# An antibody Fv against a Ramlibacter spore coat protein U domain

A phenylalanine sits on a strand of this target, just past a glutamate and a loop rich in threonine and valine. It marks our binding site on a spore coat protein U domain-containing protein from Ramlibacter sp. The binder is an antibody Fv, with VH and VL each numbered sequentially.

Target sequence: MELRARNCLQVIAVSLALTGGLAQAAGNSSMAVSAVVVSKSNCKFSSGTMALNFGNVDPASTVDATASTSTGFTCNGSAPMATFFISAGDGLYSTGPGARRMQHATVVTEFMAYSLSLSPSSATVPKGSAQTLTVTGTIQPFQFQNVRAGTYQDTVVITLTP

Starting design: VH: QVQLLQSGAELVRPGASVTLSCKASGYVFTYHVLHWVKQTPVRGLDWIGAFAPVSGRSASNQKVKGRAILTADKSSSTAYMELRSLTSEDSAVYYCTRDQDGIKLPVWGTGTTVTVSS VL: DVLMTQTPLSLPVSLGGQASISCRSSQSLRLSKGGYLLEWYLQKPGQSPKLLIYKGSNRFSGVPDRFSGSGSGTDFTLKISRVETEDLGVYYCFQSQYEPFTFGGGTKLEIK

Here is the predicted structure of the unmutated complex.
Amino acid sequence: MELRARNCLQVIAVSLALTGGLAQAAGNSSMAVSAVVVSKSNCKFSSGTMALNFGNVDPASTVDATASTSTGFTCNGSAPMATFFISAGDGLYSTGPGARRMQHATVVTEFMAYSLSLSPSSATVPKGSAQTLTVTGTIQPFQFQNVRAGTYQDTVVITLTP
Amino acid sequence: QVQLLQSGAELVRPGASVTLSCKASGYVFTYHVLHWVKQTPVRGLDWIGAFAPVSGRSASNQKVKGRAILTADKSSSTAYMELRSLTSEDSAVYYCTRDQDGIKLPVWGTGTTVTVSS
Amino acid sequence: DVLMTQTPLSLPVSLGGQASISCRSSQSLRLSKGGYLLEWYLQKPGQSPKLLIYKGSNRFSGVPDRFSGSGSGTDFTLKISRVETEDLGVYYCFQSQYEPFTFGGGTKLEIK
Repeated sequence: MELRARNCLQVIAVSLALTGGLAQAAGNSSMAVSAVVVSKSNCKFSSGTMALNFGNVDPASTVDATASTSTGFTCNGSAPMATFFISAGDGLYSTGPGARRMQHATVVTEFMAYSLSLSPSSATVPKGSAQTLTVTGTIQPFQFQNVRAGTYQDTVVITLTP
Repeated sequence: QVQLLQSGAELVRPGASVTLSCKASGYVFTYHVLHWVKQTPVRGLDWIGAFAPVSGRSASNQKVKGRAILTADKSSSTAYMELRSLTSEDSAVYYCTRDQDGIKLPVWGTGTTVTVSS
Repeated sequence: DVLMTQTPLSLPVSLGGQASISCRSSQSLRLSKGGYLLEWYLQKPGQSPKLLIYKGSNRFSGVPDRFSGSGSGTDFTLKISRVETEDLGVYYCFQSQYEPFTFGGGTKLEIK
């Protein structure tokens, strides 16, 4: 008769223990950048989007917060070799060329600056050969320390041009 | 230099609406968040809300929820606050003020006096 | 709402003397690395408020070093050494940790 009540209490007790562990991370910030990838002419990315997720960043940390993500692309054409260029836009909340920042998801007054690097940004390769773009994001300690906790987001356009 | 030029004094009747403007200059309008702050002799300074021109997002004090509408025109670098259903309690000086690089409210406008009388 | 309680409401001081203004918040304003989201402003008669101290203890550009902010958690202090006539006016503390953002009620610094 009371087995159902005991099972509910066991589930509740497990949830409370997990909640206690999550409370210790309350000072951290979660940061993510999504990317819309644009292919032009003879070059194509294998996916239309990428996600760069820094995860939880401890604002007391003294080391860079980094994240990277990769996607495939190919460039074709009539020549045996293909040249490509890859660029990243400044995002939605930029304060100037190359001055990228994320906005807090719920607190409209809060931003966090970050940087991106692309590897490769250009090259000449055999046509049709499989290529990989790696996007690396970096947030330095002075950019994430002593700021409002919470989720920060941005969207960047990455363009692949022949 | 950075300036926040506020509209002139307003004399309005109870129940009416007023729109205050704050023209920003000396910086790129979308780079920084604008706030509105009310001042009366009795209550001192009261935060009304904030508007982020870059995203069009706003937040406001619950005390004025539904009555205070925060907007901006990016092409003219001008922020607006419409305050509806005015009462004598809305008689105050209203400031626009701006964040800077994570520092709260270092730049203030000159204020607009609103007087609500019948 | 976070209540910001300033004391005293009026603070008479001699020129060249020292002043200490207290601000207490109803909730902690602490950030993870020991900073806190608390600002101090001075409003002189007929003027807009001016920022003095941000994030609890950082002097804003152009603010003399006779101004200092300190505190922890819920108790904050603005100290002014060697008070000058240009320091007279009303001082406000401000928190931006929790919406709605809130100011203290003000402390009027005046000459004895």

Every structure and binding outcome here is computed, and none is measured. Each round makes substitutions in the best design so far, the current lead, and is compared with it.

## The Arg148 loop and the Thr109–Phe111 patch

Q: Is the VL G35N plus VL Q97A variant a stronger binder than the current lead?

A: No, it is predicted to be equivalent, so the starting design stays. VL position 35 only grazes target Asn146 either way. VL Ala97 gains a backbone hydrogen bond to target Arg148, but neighboring CDR-L1 contacts are traded around, perhaps with no net benefit.

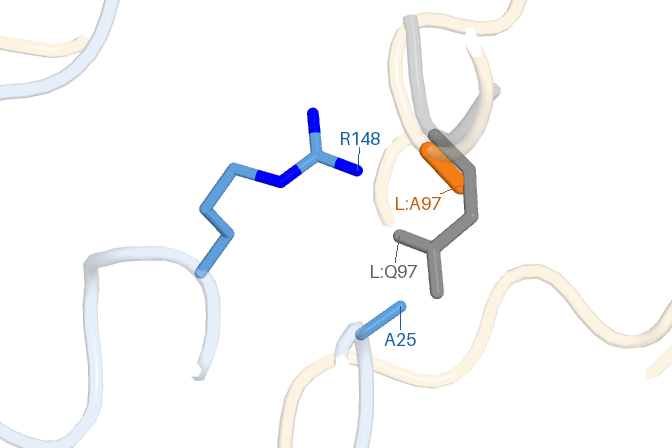
VL Q97A with target Ala25 and Arg148; close-ups show the old side chain gray, the new one orange and target residues blue. Dashes in these pictures mark polar contacts in a single prediction; the text goes by what most predictions agree on, which may be fewer bonds.

Q: True or false: VH V33L would favor binding.

A: False; it is predicted to disfavor binding heavily. VH Val33, in CDR-H1, rests against target Thr109 and Phe111. With leucine the complex cannot be modelled reliably, suggesting little room for a longer side chain.

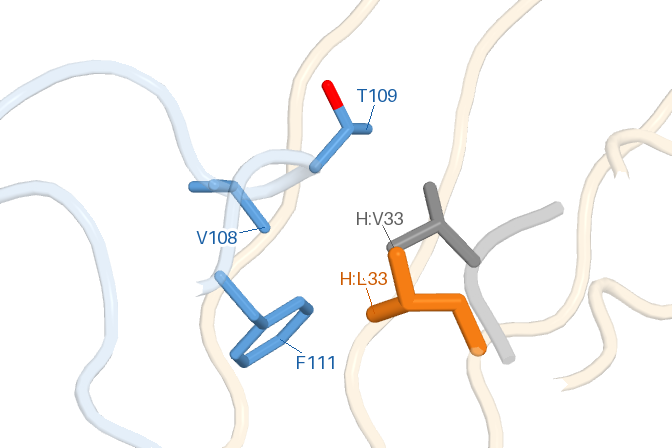
VH V33L with target Val108, Thr109 and Phe111.

Q: Does VH V33S with VL L37I hurt binding?

A: Yes, in the prediction, and the docking becomes uncertain. Serine gives up valine's nonpolar surface, while isoleucine reshapes a VL residue lying against target Arg148. Either could be responsible.

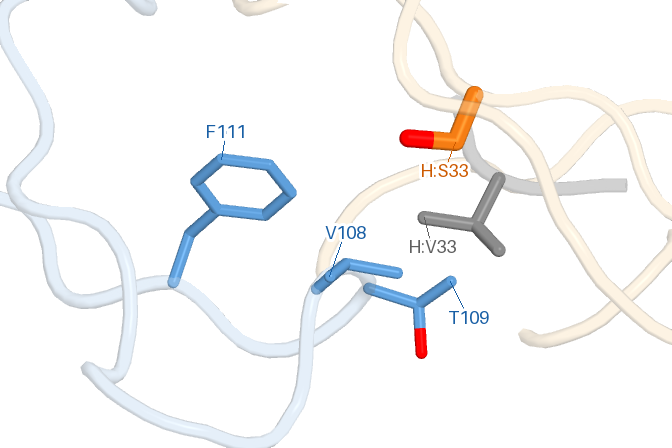
VH V33S with target Val108, Thr109 and Phe111.

## CDR-H3 and the target's Glu110

Q: Statement: VH K104Y would impair recognition of the target. True?

A: True, recognition is predicted to suffer. VH Lys104 forms a salt bridge with target Glu110. Tyrosine lacks the positive charge, which probably explains why no dependable arrangement emerges.

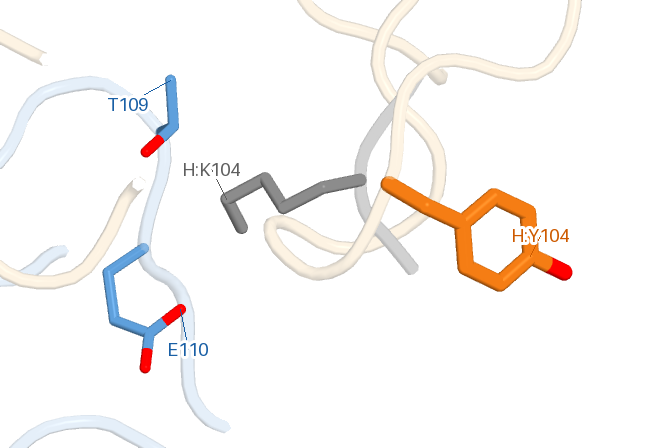
VH K104Y with target Thr109 and Glu110.

Q: Is VH Q100E with VH K104Y deleterious to binding?

A: Yes, it is modelled as deleterious, with the Fv's placement unresolved. VH Gln100 has no steady target contact, and an acid there does not make up for the lost lysine.

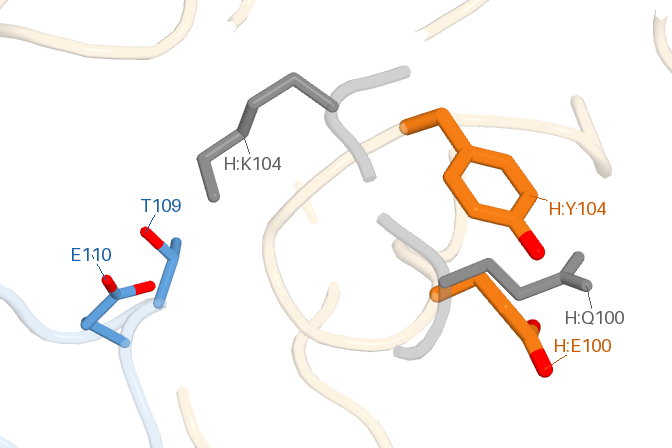
VH K104Y and Q100E with target Thr109 and Glu110.

## The target surface from Ser94 to Phe111

Q: How does VH S58I with VL E99L rate as a modification?

A: Most likely harmful to predicted binding. VH Ser58 skims target Val108, and VL Glu99 skims target Val107. Hydrophobic replacements might seem to suit valines, yet no trustworthy complex results. These faint contacts do not explain why.

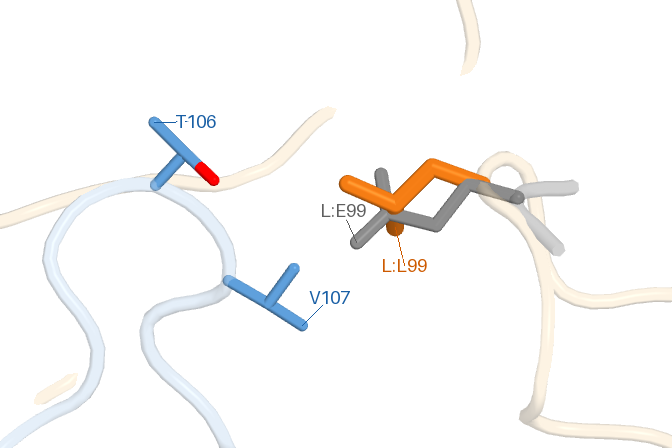
VL E99L with target Thr106 and Val107.

Q: Is the VH Y31I plus VL S32K variant a stronger binder?

A: No, it is computed to be equivalent and is not kept. VH Ile31 still touches target Thr95 and bonds through its backbone to target Arg101. It loses tyrosine's packing on target Ser94 and hydrogen bonds to the Thr95 and Gly96 backbone, while VH Ser55 gains contact with target Tyr93. VL Lys32 meets target Pro59, as serine does.

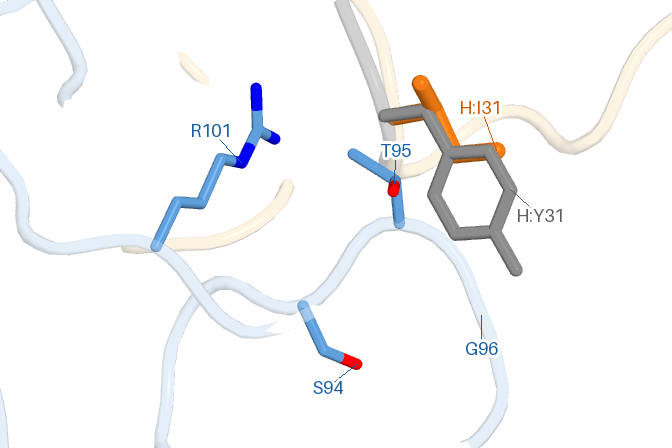
VH Y31I with target Ser94, Thr95, Gly96 and Arg101.

Q: True or false: VH R57D with VL E99R would favor binding.

A: False; predicted binding falls sharply, with no clear docking. VH Arg57, in CDR-H2, lies against target Gln103 and Val108 and hydrogen bonds to Gln103 and the backbone of His104 and Ala105. A short acid is unlikely to do that job, though the VL charge reversal may also contribute.

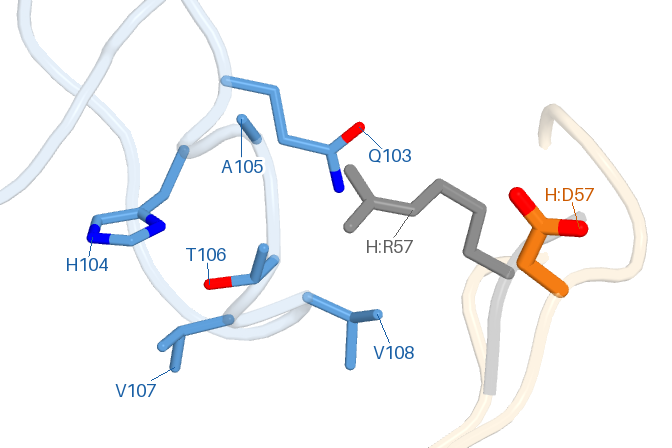
VH R57D, laid onto the earlier design's pose, with target Gln103 through Val108.

Q: Does VH A50T hurt binding?

A: Yes, it is expected to. VH Ala50 just brushes target Val108 and Thr109. Threonine leaves the complex poorly defined, possibly because its branched side chain crowds this spot.

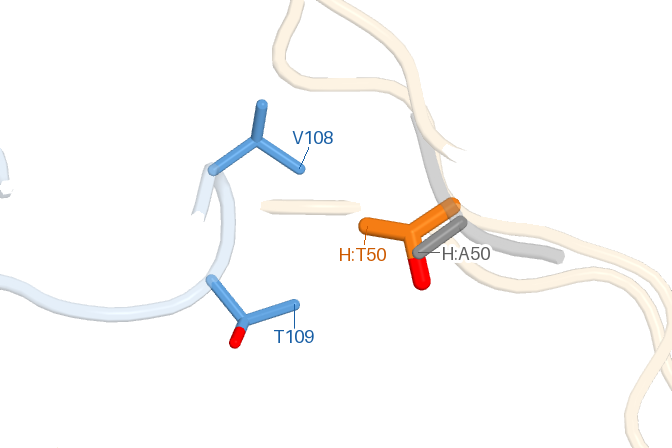
VH A50T with target Val108 and Thr109.

Q: Statement: VH V33F would impair recognition. True?

A: True, and severely, by prediction. An aromatic ring might pair with target Phe111, but no credible fit appears. It is probably too large for the space valine fills.

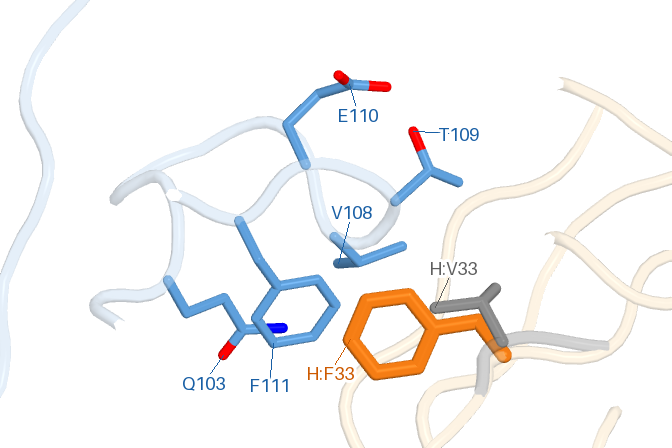
VH V33F, laid onto the earlier design's pose, with target Gln103 and Val108 through Phe111.

Q: Is VH S58Y deleterious to binding?

A: No, it is predicted to be neutral, and the current lead stands. Like serine, tyrosine only skirts target Val108, so this edge position seems to accept a ring without using it.

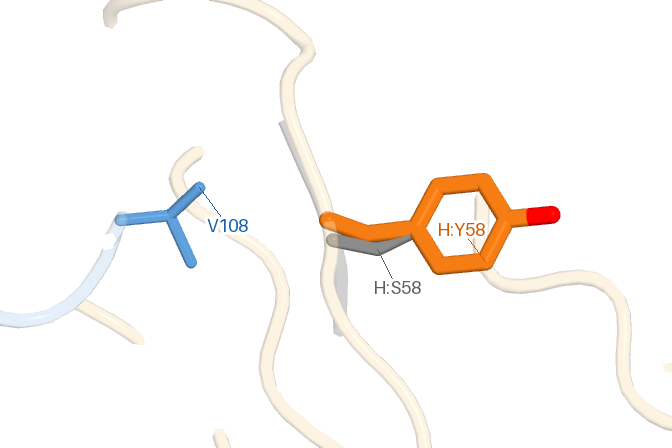
VH S58Y with target Val108.

Q: How does VH V33I rate?

A: Most likely very harmful, as modelled. Isoleucine keeps valine's branching and adds just one carbon, yet the docking turns unreliable. The fit against target Thr109 and Phe111 appears very tight.

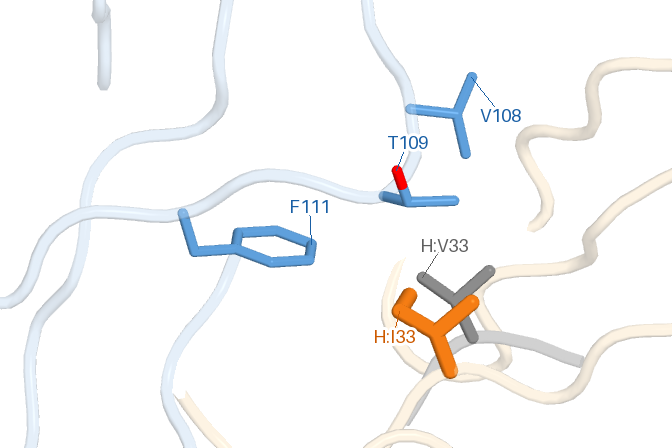
VH V33I with target Val108, Thr109 and Phe111.

Q: Is the VH R57H variant a stronger binder?

A: No, it is predicted to be far weaker, with no settled placement. This round isolates the arginine. Histidine is shorter and mostly uncharged, and probably cannot span target Gln103 and the His104–Ala105 backbone.

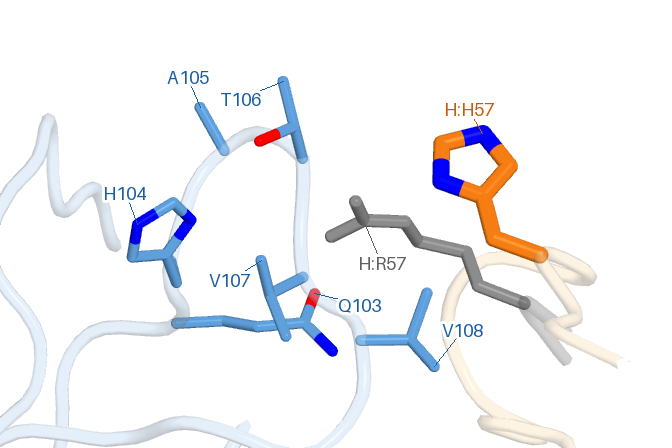
VH R57H with target Gln103 through Val108.

Q: True or false: VH Y31N would favor binding.

A: True, by prediction, and this becomes the current lead. VH Asn31 gives up tyrosine's contacts with target Ser94 and Gly96 but keeps the hydrogen bonds to the Thr95 backbone and to Arg101. VH Ser55 again meets target Tyr93. A compact polar group may suit this loop, supplying the Thr95 bond that isoleucine cannot, without tyrosine's bulk.

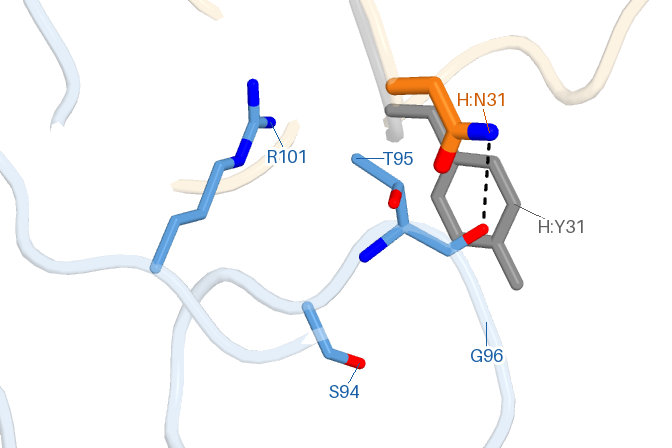
VH Y31N with target Ser94, Thr95, Gly96 and Arg101.

## The VL contacts and their VH neighbors

Q: Does VL G35I with VL F101Y hurt binding?

A: No, the pair is predicted to help, and both are carried forward. VL Tyr101, in CDR-L3, keeps phenylalanine's packing on target Thr109 and adds a hydrogen bond to it. VL Ile35 loses glycine's backbone bond to target Asn146 and lightly touches Gln145 and Asn146, while nearby CDR-L1 contacts shift. The new hydroxyl is a plausible cause, but neither substitution is tested alone.

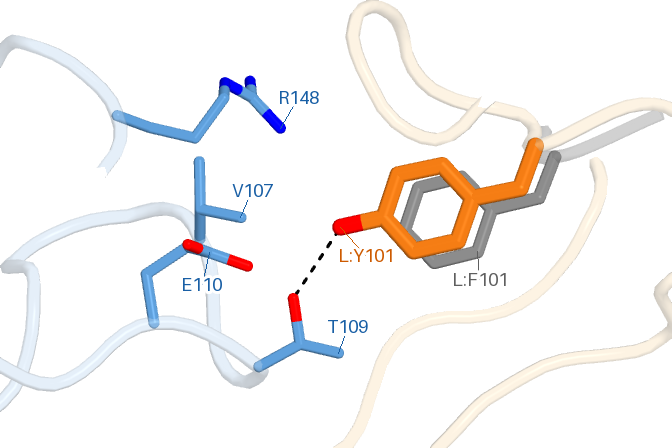
VL F101Y with target Val107, Thr109, Glu110 and Arg148.

Q: Statement: VH N31Y with VL Q97E would impair recognition. True?

A: True, the modelled recognition worsens. VH Tyr31 spreads over target Ser94 through Gly96 but lacks asparagine's bond to the Thr95 backbone. VL Glu97 keeps its backbone bond to target Arg148 without forming a salt bridge, and VL Ser96 loses its bond there. The drop fits the earlier preference for asparagine, though glutamate may share the blame.

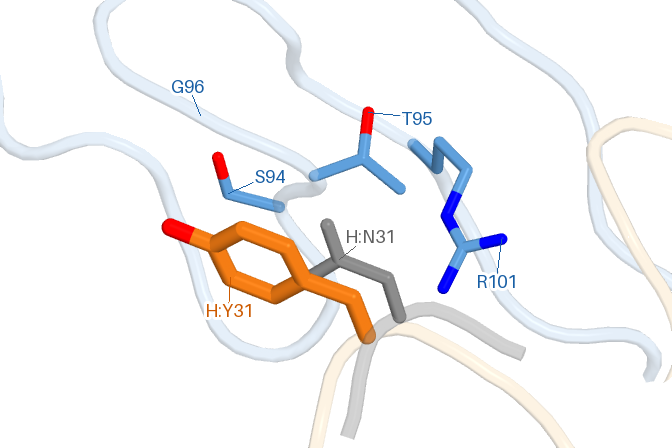
VH N31Y with target Ser94, Thr95, Gly96 and Arg101.

Q: Is VH A52S with VL L37S deleterious to binding?

A: No; it is predicted to be advantageous, and both are kept. VH Ser52 adds a light touch on target Phe111 to alanine's on Gln103 and Val108. VL Ser37 gives up leucine's packing on target Arg148, VL Ser96 loses its bond to that arginine, and VL Tyr101 gains one. Removing leucine may let the arginine meet the tyrosine, but the substitutions' effects cannot be separated.

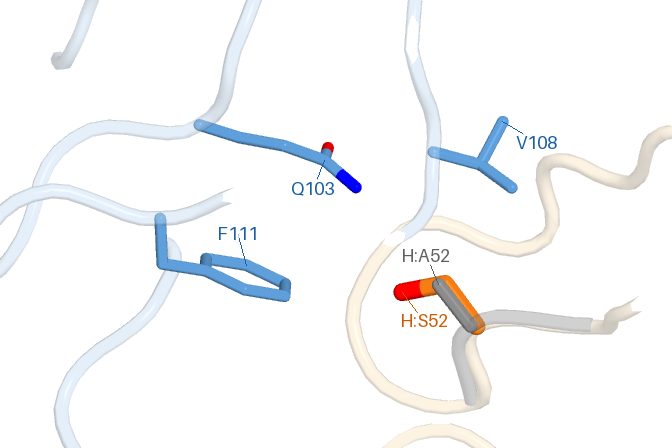
VH A52S with target Gln103, Val108 and Phe111.

## The whole interface

The best design carries VH Y31N and A52S with VL G35I, L37S and F101Y. Its interface is modelled with confidence, and it is predicted to bind far better than the start.

Final design: VH: QVQLLQSGAELVRPGASVTLSCKASGYVFTNHVLHWVKQTPVRGLDWIGAFSPVSGRSASNQKVKGRAILTADKSSSTAYMELRSLTSEDSAVYYCTRDQDGIKLPVWGTGTTVTVSS VL: DVLMTQTPLSLPVSLGGQASISCRSSQSLRLSKGIYSLEWYLQKPGQSPKLLIYKGSNRFSGVPDRFSGSGSGTDFTLKISRVETEDLGVYYCFQSQYEPYTFGGGTKLEIK

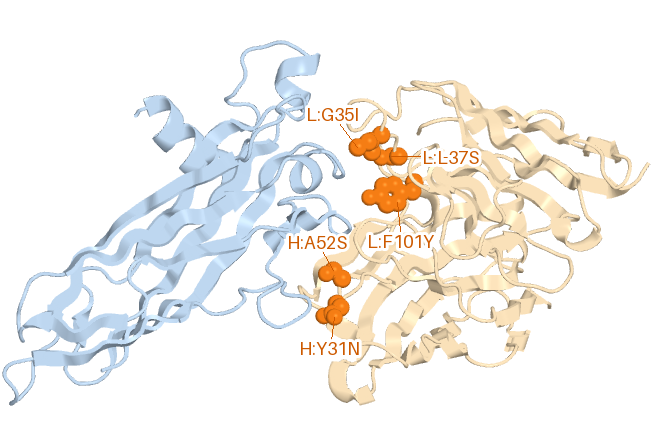
The final complex, with target pale blue, binder pale orange and side chains that differ from the start as orange spheres.

What does this target want? The predictions favor valine at VH position 33 against target Thr109 and Phe111, a long hydrogen-bonding arginine at VH 57 across target Gln103 to Ala105, and a positive lysine at VH 104 opposite target Glu110. At VH 31 they prefer a compact asparagine beside the target's Thr95 backbone.

They also favor tyrosine at VL 101, bonding to target Thr109 and Arg148, along with isoleucine at VL 35 and small serines at VL 37 and VH 52. The evidence for these comes only from paired substitutions.

The predictions argue against enlarging VH Val33, putting threonine at VH 50, shortening VH Arg57 or removing the charge of VH Lys104. Extra bulk at the rim, as at VH 58, brings no computed gain.